The target is a DsbA family protein from Streptomyces.

Target sequence: MSESTTPASPVVLEAWFDLQCPDCFKALDDVRALREKYGERVDVQLRHFPLAKHKHAYAAAQAAEEAFAQGRGWAYAEALLARTEELGERGEPVLLEVARELGLDAEEFDTALIDGRHLLTVDADEAEGKAVKVTGTPTYVIGGERLDGGQSQDGLRARIEEIADRLLAGA

Starting minibinder: RARRAALPPDSPEAHSEASYNKGRAKAALQLALQGEEVDLEEVRRALEEGREYFRGQGEDDYVRRADKALDRVEELLRELQ

Here is the predicted structure of the unmutated complex.
Amino acid sequence: MSESTTPASPVVLEAWFDLQCPDCFKALDDVRALREKYGERVDVQLRHFPLAKHKHAYAAAQAAEEAFAQGRGWAYAEALLARTEELGERGEPVLLEVARELGLDAEEFDTALIDGRHLLTVDADEAEGKAVKVTGTPTYVIGGERLDGGQSQDGLRARIEEIADRLLAGA
Amino acid sequence: RARRAALPPDSPEAHSEASYNKGRAKAALQLALQGEEVDLEEVRRALEEGREYFRGQGEDDYVRRADKALDRVEELLRELQ
């Protein structure tokens, strides 16, 4: 092994979200709590799983990726999830409004939606989500365990914490 | 083998499928701009089909973005001739 001084990698918690999904908005309380509790020891990653029934979810996922490229990804995702009904009714103008409200580079944001620069990332996420049997949103994956947030939210954060604590202790 | 039944054009699923197909065409366009071999005629056809769908749905922003992508495809097709 050539890495005798490398620190342990963070525990990855994948949050498989659809950004037009109201249940993913409800899940943000857990995401914020987990990020606050673990800091850099747990890397909470947004993974895209846009559902076909949400007609603006593909565009929203691309928009969030541009917001991540500009350093405001979770702030963007949270702001957009607070407006899922409005996104469904008004579509792409909501994506740009949220970007402006967060002070993002709006011209670059609009260009990213034109040129499709993030869609391959969204497609790869969707394909991987299907391979690990994500069927709805929100779904969490941590330590190889898939946790379905679409049925019941009770006890879900506690279960995620149990797995995270176990993985961190074994590191 | 079996193809998906035609979706009602006003359904959110039809809109999502059109958005996905447009995105695939744009991704192929990006590969072509990087020098990869892609079927630019199929990219053009996919973008035109999506544009027509979005025009029928009143999605002016999606139409405008498809037009800009089509301009790039037409430039590339002319360069190959």
């Amino acid at each position: 092994m050539s890495e005798s001084t490398t620190p342990a990698s963070p525990v990855v918690l994948e949050a498989w979200f659809d950004l037009q999904c109201p249940d993913c908005f409800k899940a943000l309380d857990d995401v914020r709590a987990l990020r606050e509790k673990y800091g850099e020891r747990v890397d909470v990653q947004l993974r895209h799983f846009p559902l076909a029934k949400h007609k603006h979810a593909y565009a929203a996922a691309q928009a969030a990726e541009e917001a991540f490229a500009q350093g405001r990804g979770w702030a963007y995702a949270e702001a957009l999830l607070a407006r899922t009904e409005e996104l469904g009714e008004r579509g792409e103008p909501v994506l740009l409004e949220v970007a402006r409200e967060l002070g993002l580079d709006a011209e670059e944001f609009d260009t990213a939606l034109i040129d499709g620069r993030h869609l391959l990332t969204v497609d790869a996420d969707e394909a991987e989500g299907k391979a690990v049997k994500v069927t709805g949103t929100p779904t969490y994956v941590i330590g190889g365990e898939r946790l379905d947030g679409g049925q019941s939210q009770d006890g879900l954060r506690a279960r995620i914490e149990e797995i995270a604590d176990r993985l961190l202790a074994g590191a | 083998r079996a193809r998906r039944a035609a979706l009602p054009p006003d359904s959110p699923e039809a809109h999502s499928e059109a958005s996905y197909n447009k995105g695939r065409a744009k991704a192929a366009l990006q590969l072509a701009l990087q020098g990869e071999e892609v079927d630019l005629e199929e990219v053009r056809r996919a973008l035109e089909e999506g544009r027509e769908y979005f025009r029928g749905q009143g999605e002016d922003d999606y139409v405008r973005r498809a037009d800009k992508a089509l301009d790039r495809v037409e430039e590339l097709l002319r360069e190959l001739q």

All structures and binding effects described here are computed predictions, not laboratory measurements.

## Positions 15 and 26

What happens if the starting binder, our first template, changes histidine 15 to glutamate and lysine 26 to valine? The mutant is predicted to bind more weakly. His15 had hydrogen-bonded to the target's backbone at Lys55, and Lys26 at Leu113 and Ile114. Neither new side chain can donate such bonds, which may matter, but the mutant has no reliable placement on the target. The template changes only when a mutant improves on it.

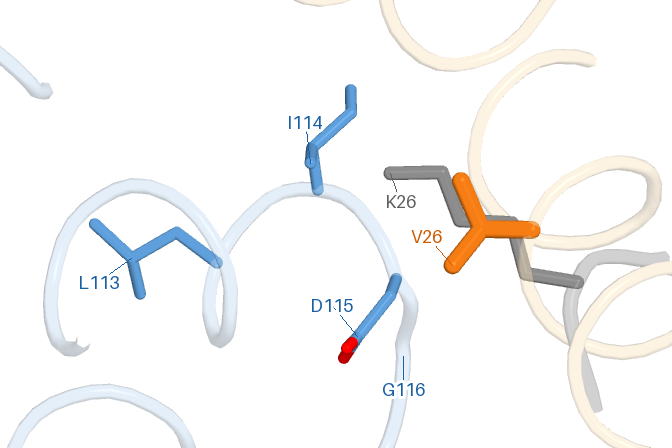
Lysine 26 to valine, with the old side chain gray, the new one orange and target residues Leu113 to Gly116 blue. Throughout, dashed lines are the polar contacts of just the one model drawn; a bond that most other predictions lack is treated as absent in the text.

## Positions 24 and 27

What about arginine 24 to histidine with alanine 27 to tyrosine? This pair is predicted to strengthen binding, and both mutations enter the template. Arg24 grazed the target's Leu119, while His24 also brushes Asp123. Tyr27 rests against the target's Leu120, as alanine did. Its ring may cover more of that nonpolar surface, though neither mutation is tested alone.

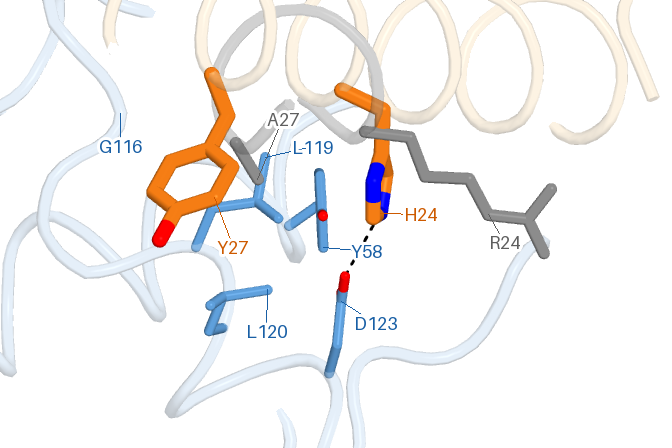
Alanine 27 to tyrosine and arginine 24 to histidine, with target Leu119, Leu120 and Asp123.

## Positions 23 and 73

How do glycine 23 to threonine and valine 73 to tryptophan fare? They are predicted to diminish binding. Gly23 lay just within reach of the target's Leu119, and Val73 made no lasting contact. The mutant's placement is uncertain, but a side chain at 23 might crowd the interface.

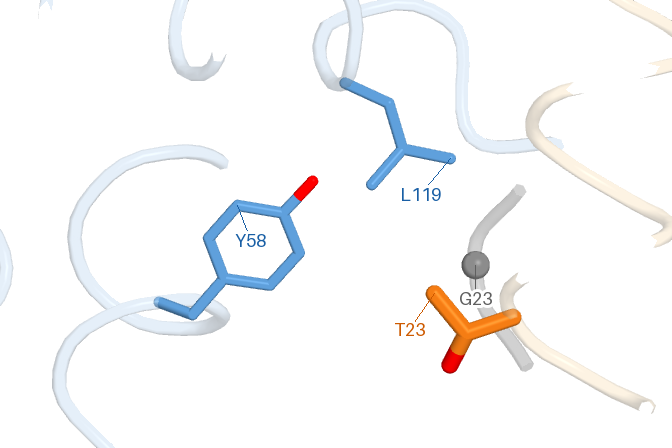
Glycine 23 to threonine, with target Tyr58 and Leu119.

## Positions 13 and 61

What if two negative charges go, through glutamate 13 to glutamine and aspartate 61 to alanine? The mutant is expected to be a weaker binder. Glu13 leaned on the target's Ala52 and Lys53, whereas Gln13 keeps only Ala52, perhaps because the attraction to lysine is gone. Position 61 remains peripheral, and the binder's Ser16 loses a hydrogen bond to the target's His54 backbone.

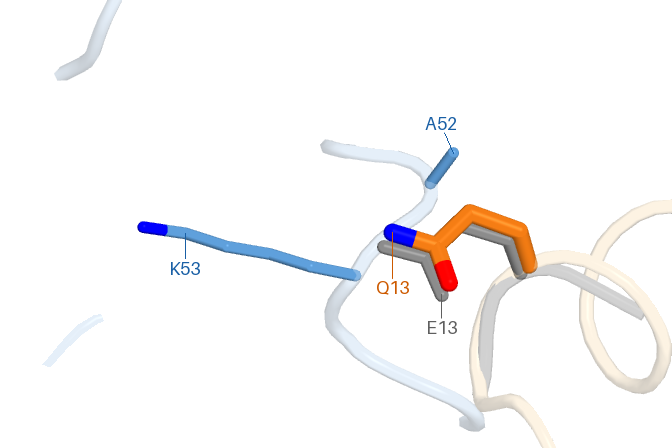
Glutamate 13 to glutamine, with target Ala52 and Lys53.

## Positions 16 and 19

What follows from serine 16 to methionine and serine 19 to phenylalanine? The mutant is predicted to bind far more weakly. Ser16 had hydrogen-bonded to the target's backbone at Ala52 and His54, while Ser19 skimmed its Lys55 and Tyr58. No dependable complex emerges, possibly because bulky nonpolar groups fit poorly where a small hydroxyl met the loop.

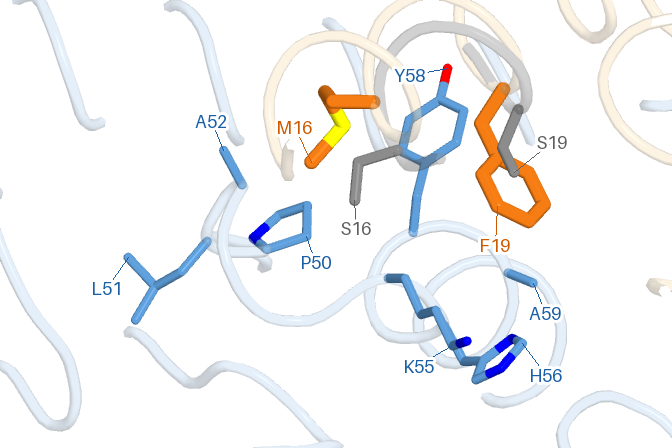
Serine 16 to methionine and serine 19 to phenylalanine, with target Ala52, Lys55 and Tyr58.

## Positions 26 and 27

And if the aromatic ring moves along, with lysine 26 to tryptophan and tyrosine 27 to threonine? This is predicted to weaken binding sharply. In the template, Lys26 only brushes the target's Ile114, while Tyr27 lies against its Leu120. Losing that cover is a plausible cause, although the new contacts are unresolved.

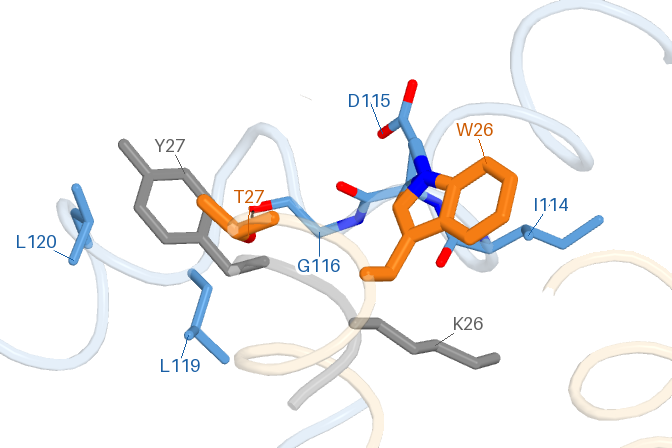
Lysine 26 to tryptophan and tyrosine 27 to threonine, with target Ile114 and Leu120.

## Positions 13 and 26

What would you expect from glutamate 13 to leucine with lysine 26 to arginine? The mutant is expected to be a much weaker binder, and it cannot be placed reliably. Arginine preserves the charge that sat near the target's Ile114, but leucine removes the acid beside its Lys53. This again suggests a role for Glu13.

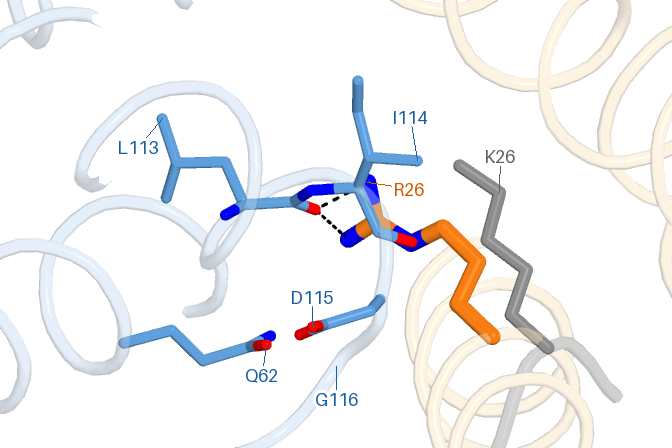
Lysine 26 to arginine, with target Leu113, Ile114 and Asp115.

## Positions 7, 15, 30 and 61

How does the binder take leucine 7 to alanine, histidine 15 to arginine, glutamine 30 to leucine and aspartate 61 to glutamate? It is predicted to bind much more weakly. Leu7 had no regular partner, His15 met the target's Lys55, Gln30 its Asp115, and Asp61 grazed its Pro93. Arginine might repel Lys55, but without a trustworthy complex the cause stays open.

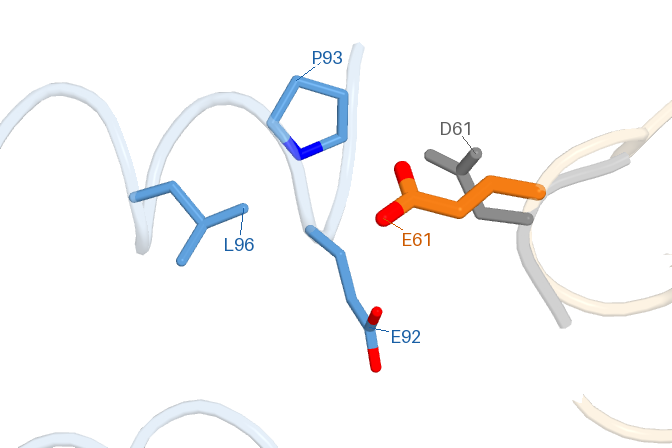
Aspartate 61 to glutamate, overlaid on the template's pose, with target Glu92, Pro93 and Leu96.

## Positions 23 and 27

What comes of glycine 23 to methionine and tyrosine 27 to glycine? Together they are predicted to diminish binding greatly. Methionine adds bulk close to the target's Leu119, while glycine removes the ring that covered its Leu120 and may loosen the helix. Either could explain why no clear bound arrangement appears.

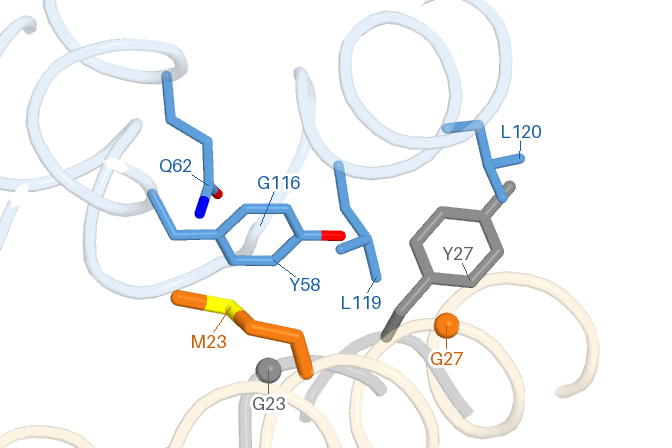
Glycine 23 to methionine and tyrosine 27 to glycine, with target Leu119 and Leu120.

## Positions 20 and 59

Where do tyrosine 20 to tryptophan and glutamate 59 to tyrosine lead? A far weaker binder is expected. Tyr20 sat against the target's Tyr58, and Glu59 lightly touched its His56. The larger rings may not fit there, though their positions cannot be established.

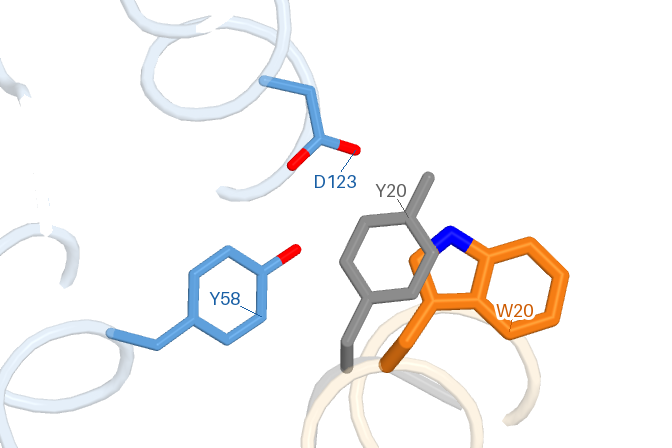
Tyrosine 20 to tryptophan, overlaid on the template's pose, with target Tyr58 and Asp123.

## Positions 15 and 27

Do histidine 15 to phenylalanine and tyrosine 27 to phenylalanine make a difference? The mutant is predicted to bind about as tightly, so the template stays. Phe15 keeps the target's Lys55 and adds His56, while Phe27 keeps its Leu120 and adds Leu119. The binder's Ser16 loses its bond to the target's His54, perhaps offsetting those gains. The hydroxyl of Tyr27 appears dispensable.

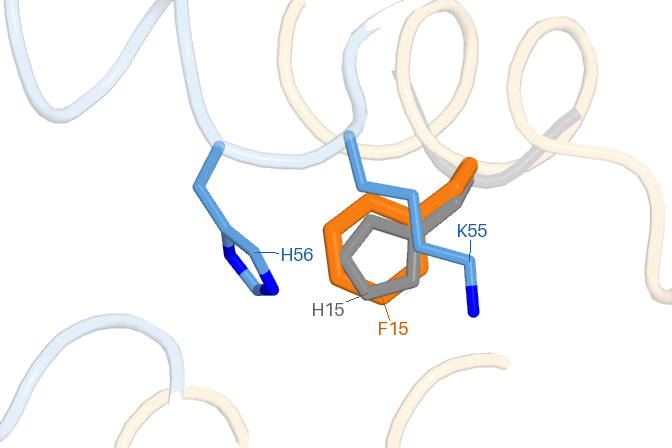
Histidine 15 to phenylalanine, with target Lys55 and His56.

## Positions 16 and 30

What do serine 16 to leucine and glutamine 30 to glutamate do? They are predicted to weaken binding severely, leaving no credible complex. Leucine cannot reproduce serine's hydrogen bonds to the target's Ala52 and His54, and glutamate would bring a like charge beside its Asp115. Both may contribute.

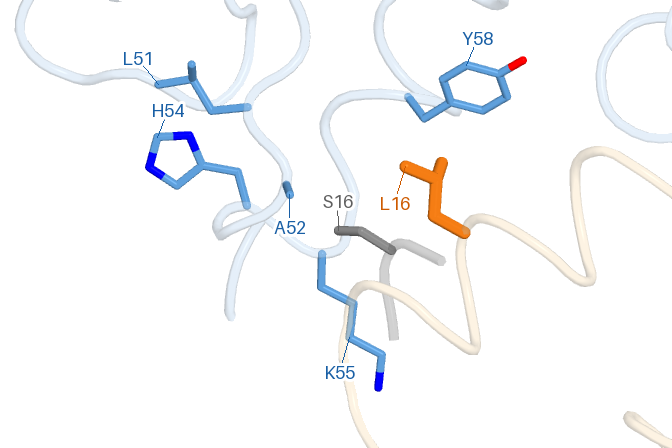
Serine 16 to leucine, with target Ala52 and His54.

## Positions 15 and 27 again

How about histidine 15 to tryptophan with tyrosine 27 to alanine? This mutant is predicted to bind far more weakly, and its placement is unclear. Tryptophan may be too large beside the target's Lys55, while alanine gives up the ring against its Leu120.

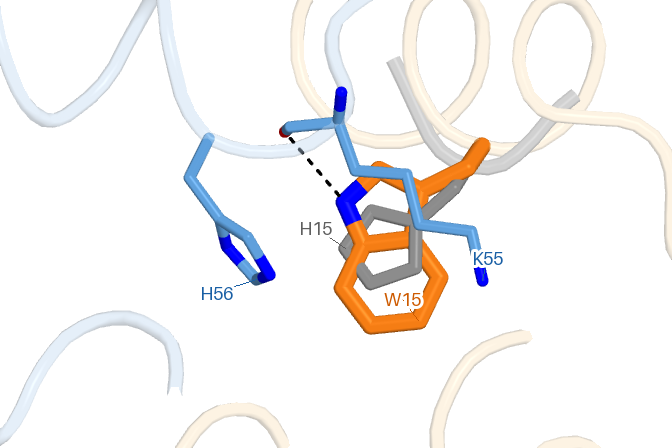
Histidine 15 to tryptophan, with target Lys55 and His56.

## Positions 15, 29, 30 and 61

What results from histidine 15 to phenylalanine, leucine 29 to valine, glutamine 30 to threonine and aspartate 61 to serine? The set is predicted to boost binding greatly, and all four join the template.

Phe15 spans the target's Lys55 and His56, where histidine met only Lys55. Gln30 merely rested on the target's Asp115, but Thr30 hydrogen-bonds to its backbone. Ser61 bonds to the target's Glu92, which aspartate may have repelled, and position 29 stays out of contact. Meanwhile, Glu13 lets go of the target's Lys53, and Ser16 of its His54. Since Phe15 brought no net gain alongside Phe27, the new hydroxyls are plausible contributors, but none of the four is isolated.

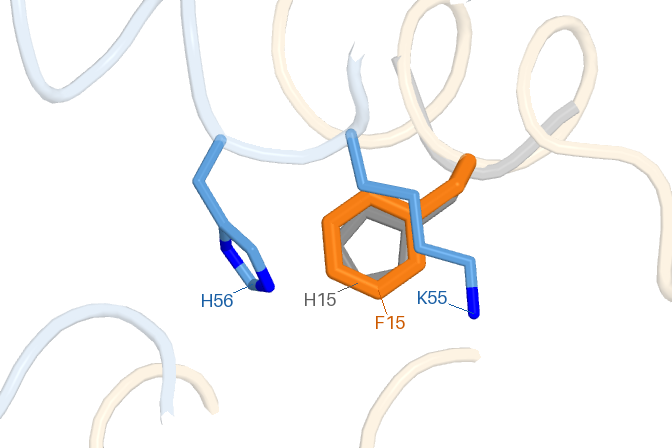
Histidine 15 to phenylalanine, with target Lys55 and His56.

## Positions 1, 24, 27 and 68

What should we expect of arginine 1 to lysine, histidine 24 to isoleucine, tyrosine 27 to valine and lysine 68 to isoleucine? The mutant is expected to be a much weaker binder. Arg1 had no stable contact, but His24 hydrogen-bonded to the target's Asp123, Tyr27 covered its Leu120, and Lys68 met its Ile114. The new arrangement is uncertain, though branched nonpolar side chains probably lack the reach and polarity those contacts need.

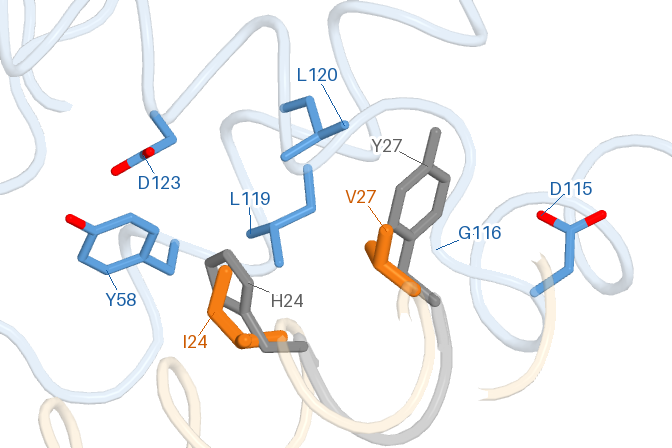
Tyrosine 27 to valine and histidine 24 to isoleucine, with target Leu119, Leu120 and Asp123.

## Positions 26 and 69

What if a positive charge switches helices, through lysine 26 to glycine and alanine 69 to arginine? The mutant is predicted to bind more tightly and becomes the template. Gly26 gives up lysine's hydrogen bond to the target's Leu113 backbone and most of its contact with Ile114. Arg69 now reaches Ile114, which alanine did not, and may compensate with its long side chain. Tyr27 also gains the target's Gly116, while Ser61 loses its bond to the target's Glu92.

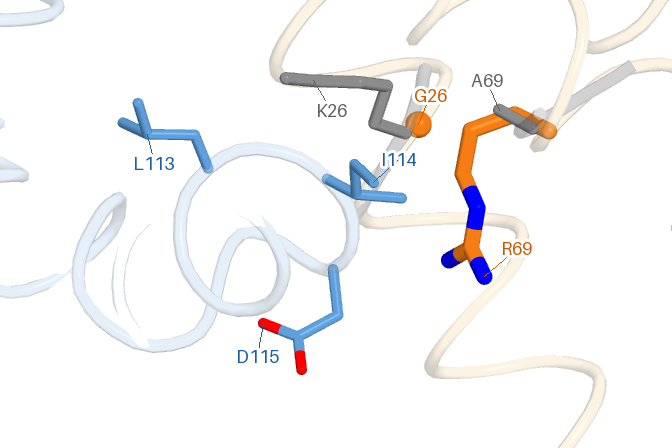
Lysine 26 to glycine and alanine 69 to arginine, with target Leu113, Ile114 and Asp115.

## Positions 23 and 30

How does this template respond to glycine 23 to threonine and threonine 30 to valine? The pair is predicted to diminish binding sharply. Thr23 presses against the target's Tyr58 and Leu119, where glycine only skimmed Leu119. Val30 still meets the target's Asp115 but lacks the hydroxyl for the backbone bond.

Elsewhere, the binder's Lys22 and Arg69 gain salt bridges to the target's Glu92 and Asp115, while its Arg64 and Arg65 lose the target's Asp110 and Leu113, respectively. The added bulk may shift the interface, so new contacts need not mean a better fit.

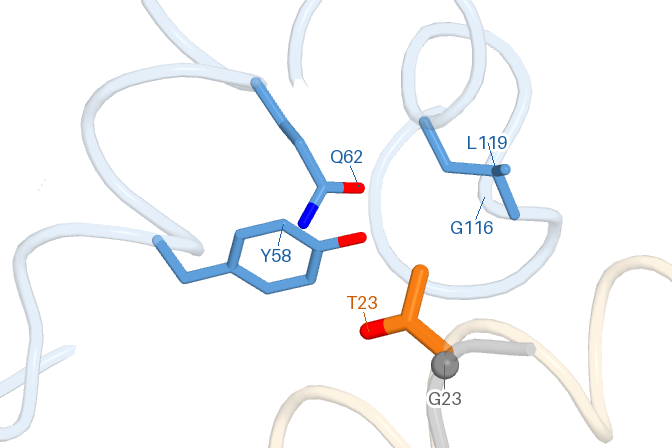
Glycine 23 to threonine, with target Tyr58 and Leu119.

## Positions 6, 24, 30 and 69

What is the effect of alanine 6 to aspartate, histidine 24 to arginine, threonine 30 to glutamine and arginine 69 to serine? They are predicted to weaken binding. Position 6 makes no lasting contact either way. Arg24 keeps the target's Leu119 but loses the bond to Asp123, Gln30 loses the bond to its Asp115 backbone, and Ser69 scarcely reaches its Ile114. Tyr27 also leaves the target's Gly116. These losses probably add up.

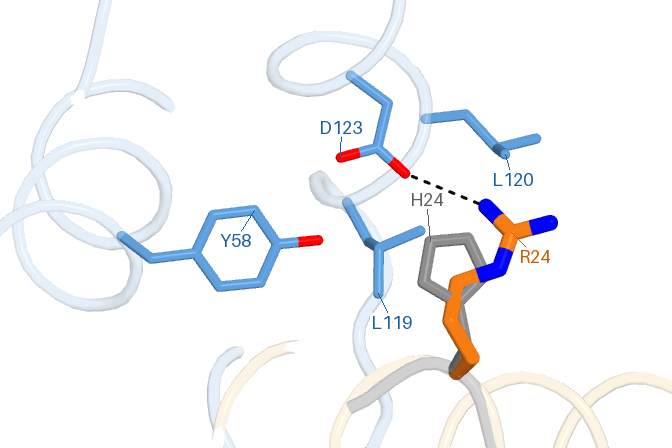
Histidine 24 to arginine, with target Leu119 and Asp123.

## What the target wants

The best design comes from the mutant with lysine 26 to glycine and alanine 69 to arginine. It also carries Phe15, His24, Tyr27, Val29, Thr30 and Ser61, and is predicted to bind far more tightly than the starting binder.

Final sequence: RARRAALPPDSPEAFSEASYNKGHAGYAVTLALQGEEVDLEEVRRALEEGREYFRGQGEDSYVRRADKRLDRVEELLRELQ

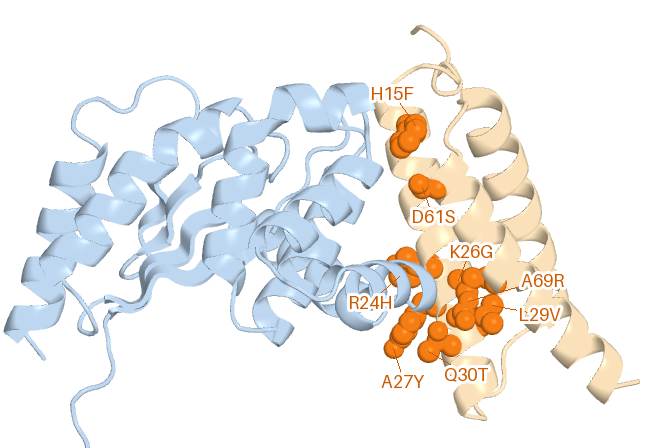
The final complex, with the target pale blue, the binder pale orange and side chains that differ from the start as orange spheres.

Along the binder's first helix, the predictions favor aromatic rings at 15, 20 and 27, facing the target's Lys55 and His56, its Tyr58, and its Leu120, respectively. They also favor compact hydrogen-bond donors: Ser16 and Thr30 for the target's backbone at Ala52 and Asp115, and His24 for its Asp123. Glutamate is preferred at 13, and glycine at 23.

On the third helix, the favored design sets Tyr62 against the target's His56 and Glu92, and long basic side chains at 64, 65, 68 and 69 around its Glu92, Asp110 and Ile114. Positions 62, 64 and 65 are never varied, so their case rests on contacts alone.

The predictions argue against added bulk at 16 or 23, tryptophan at 15 or 20, a small residue at 27, and loss of the hydroxyl at 30. Because every mutant combines mutations, each of these preferences remains an inference.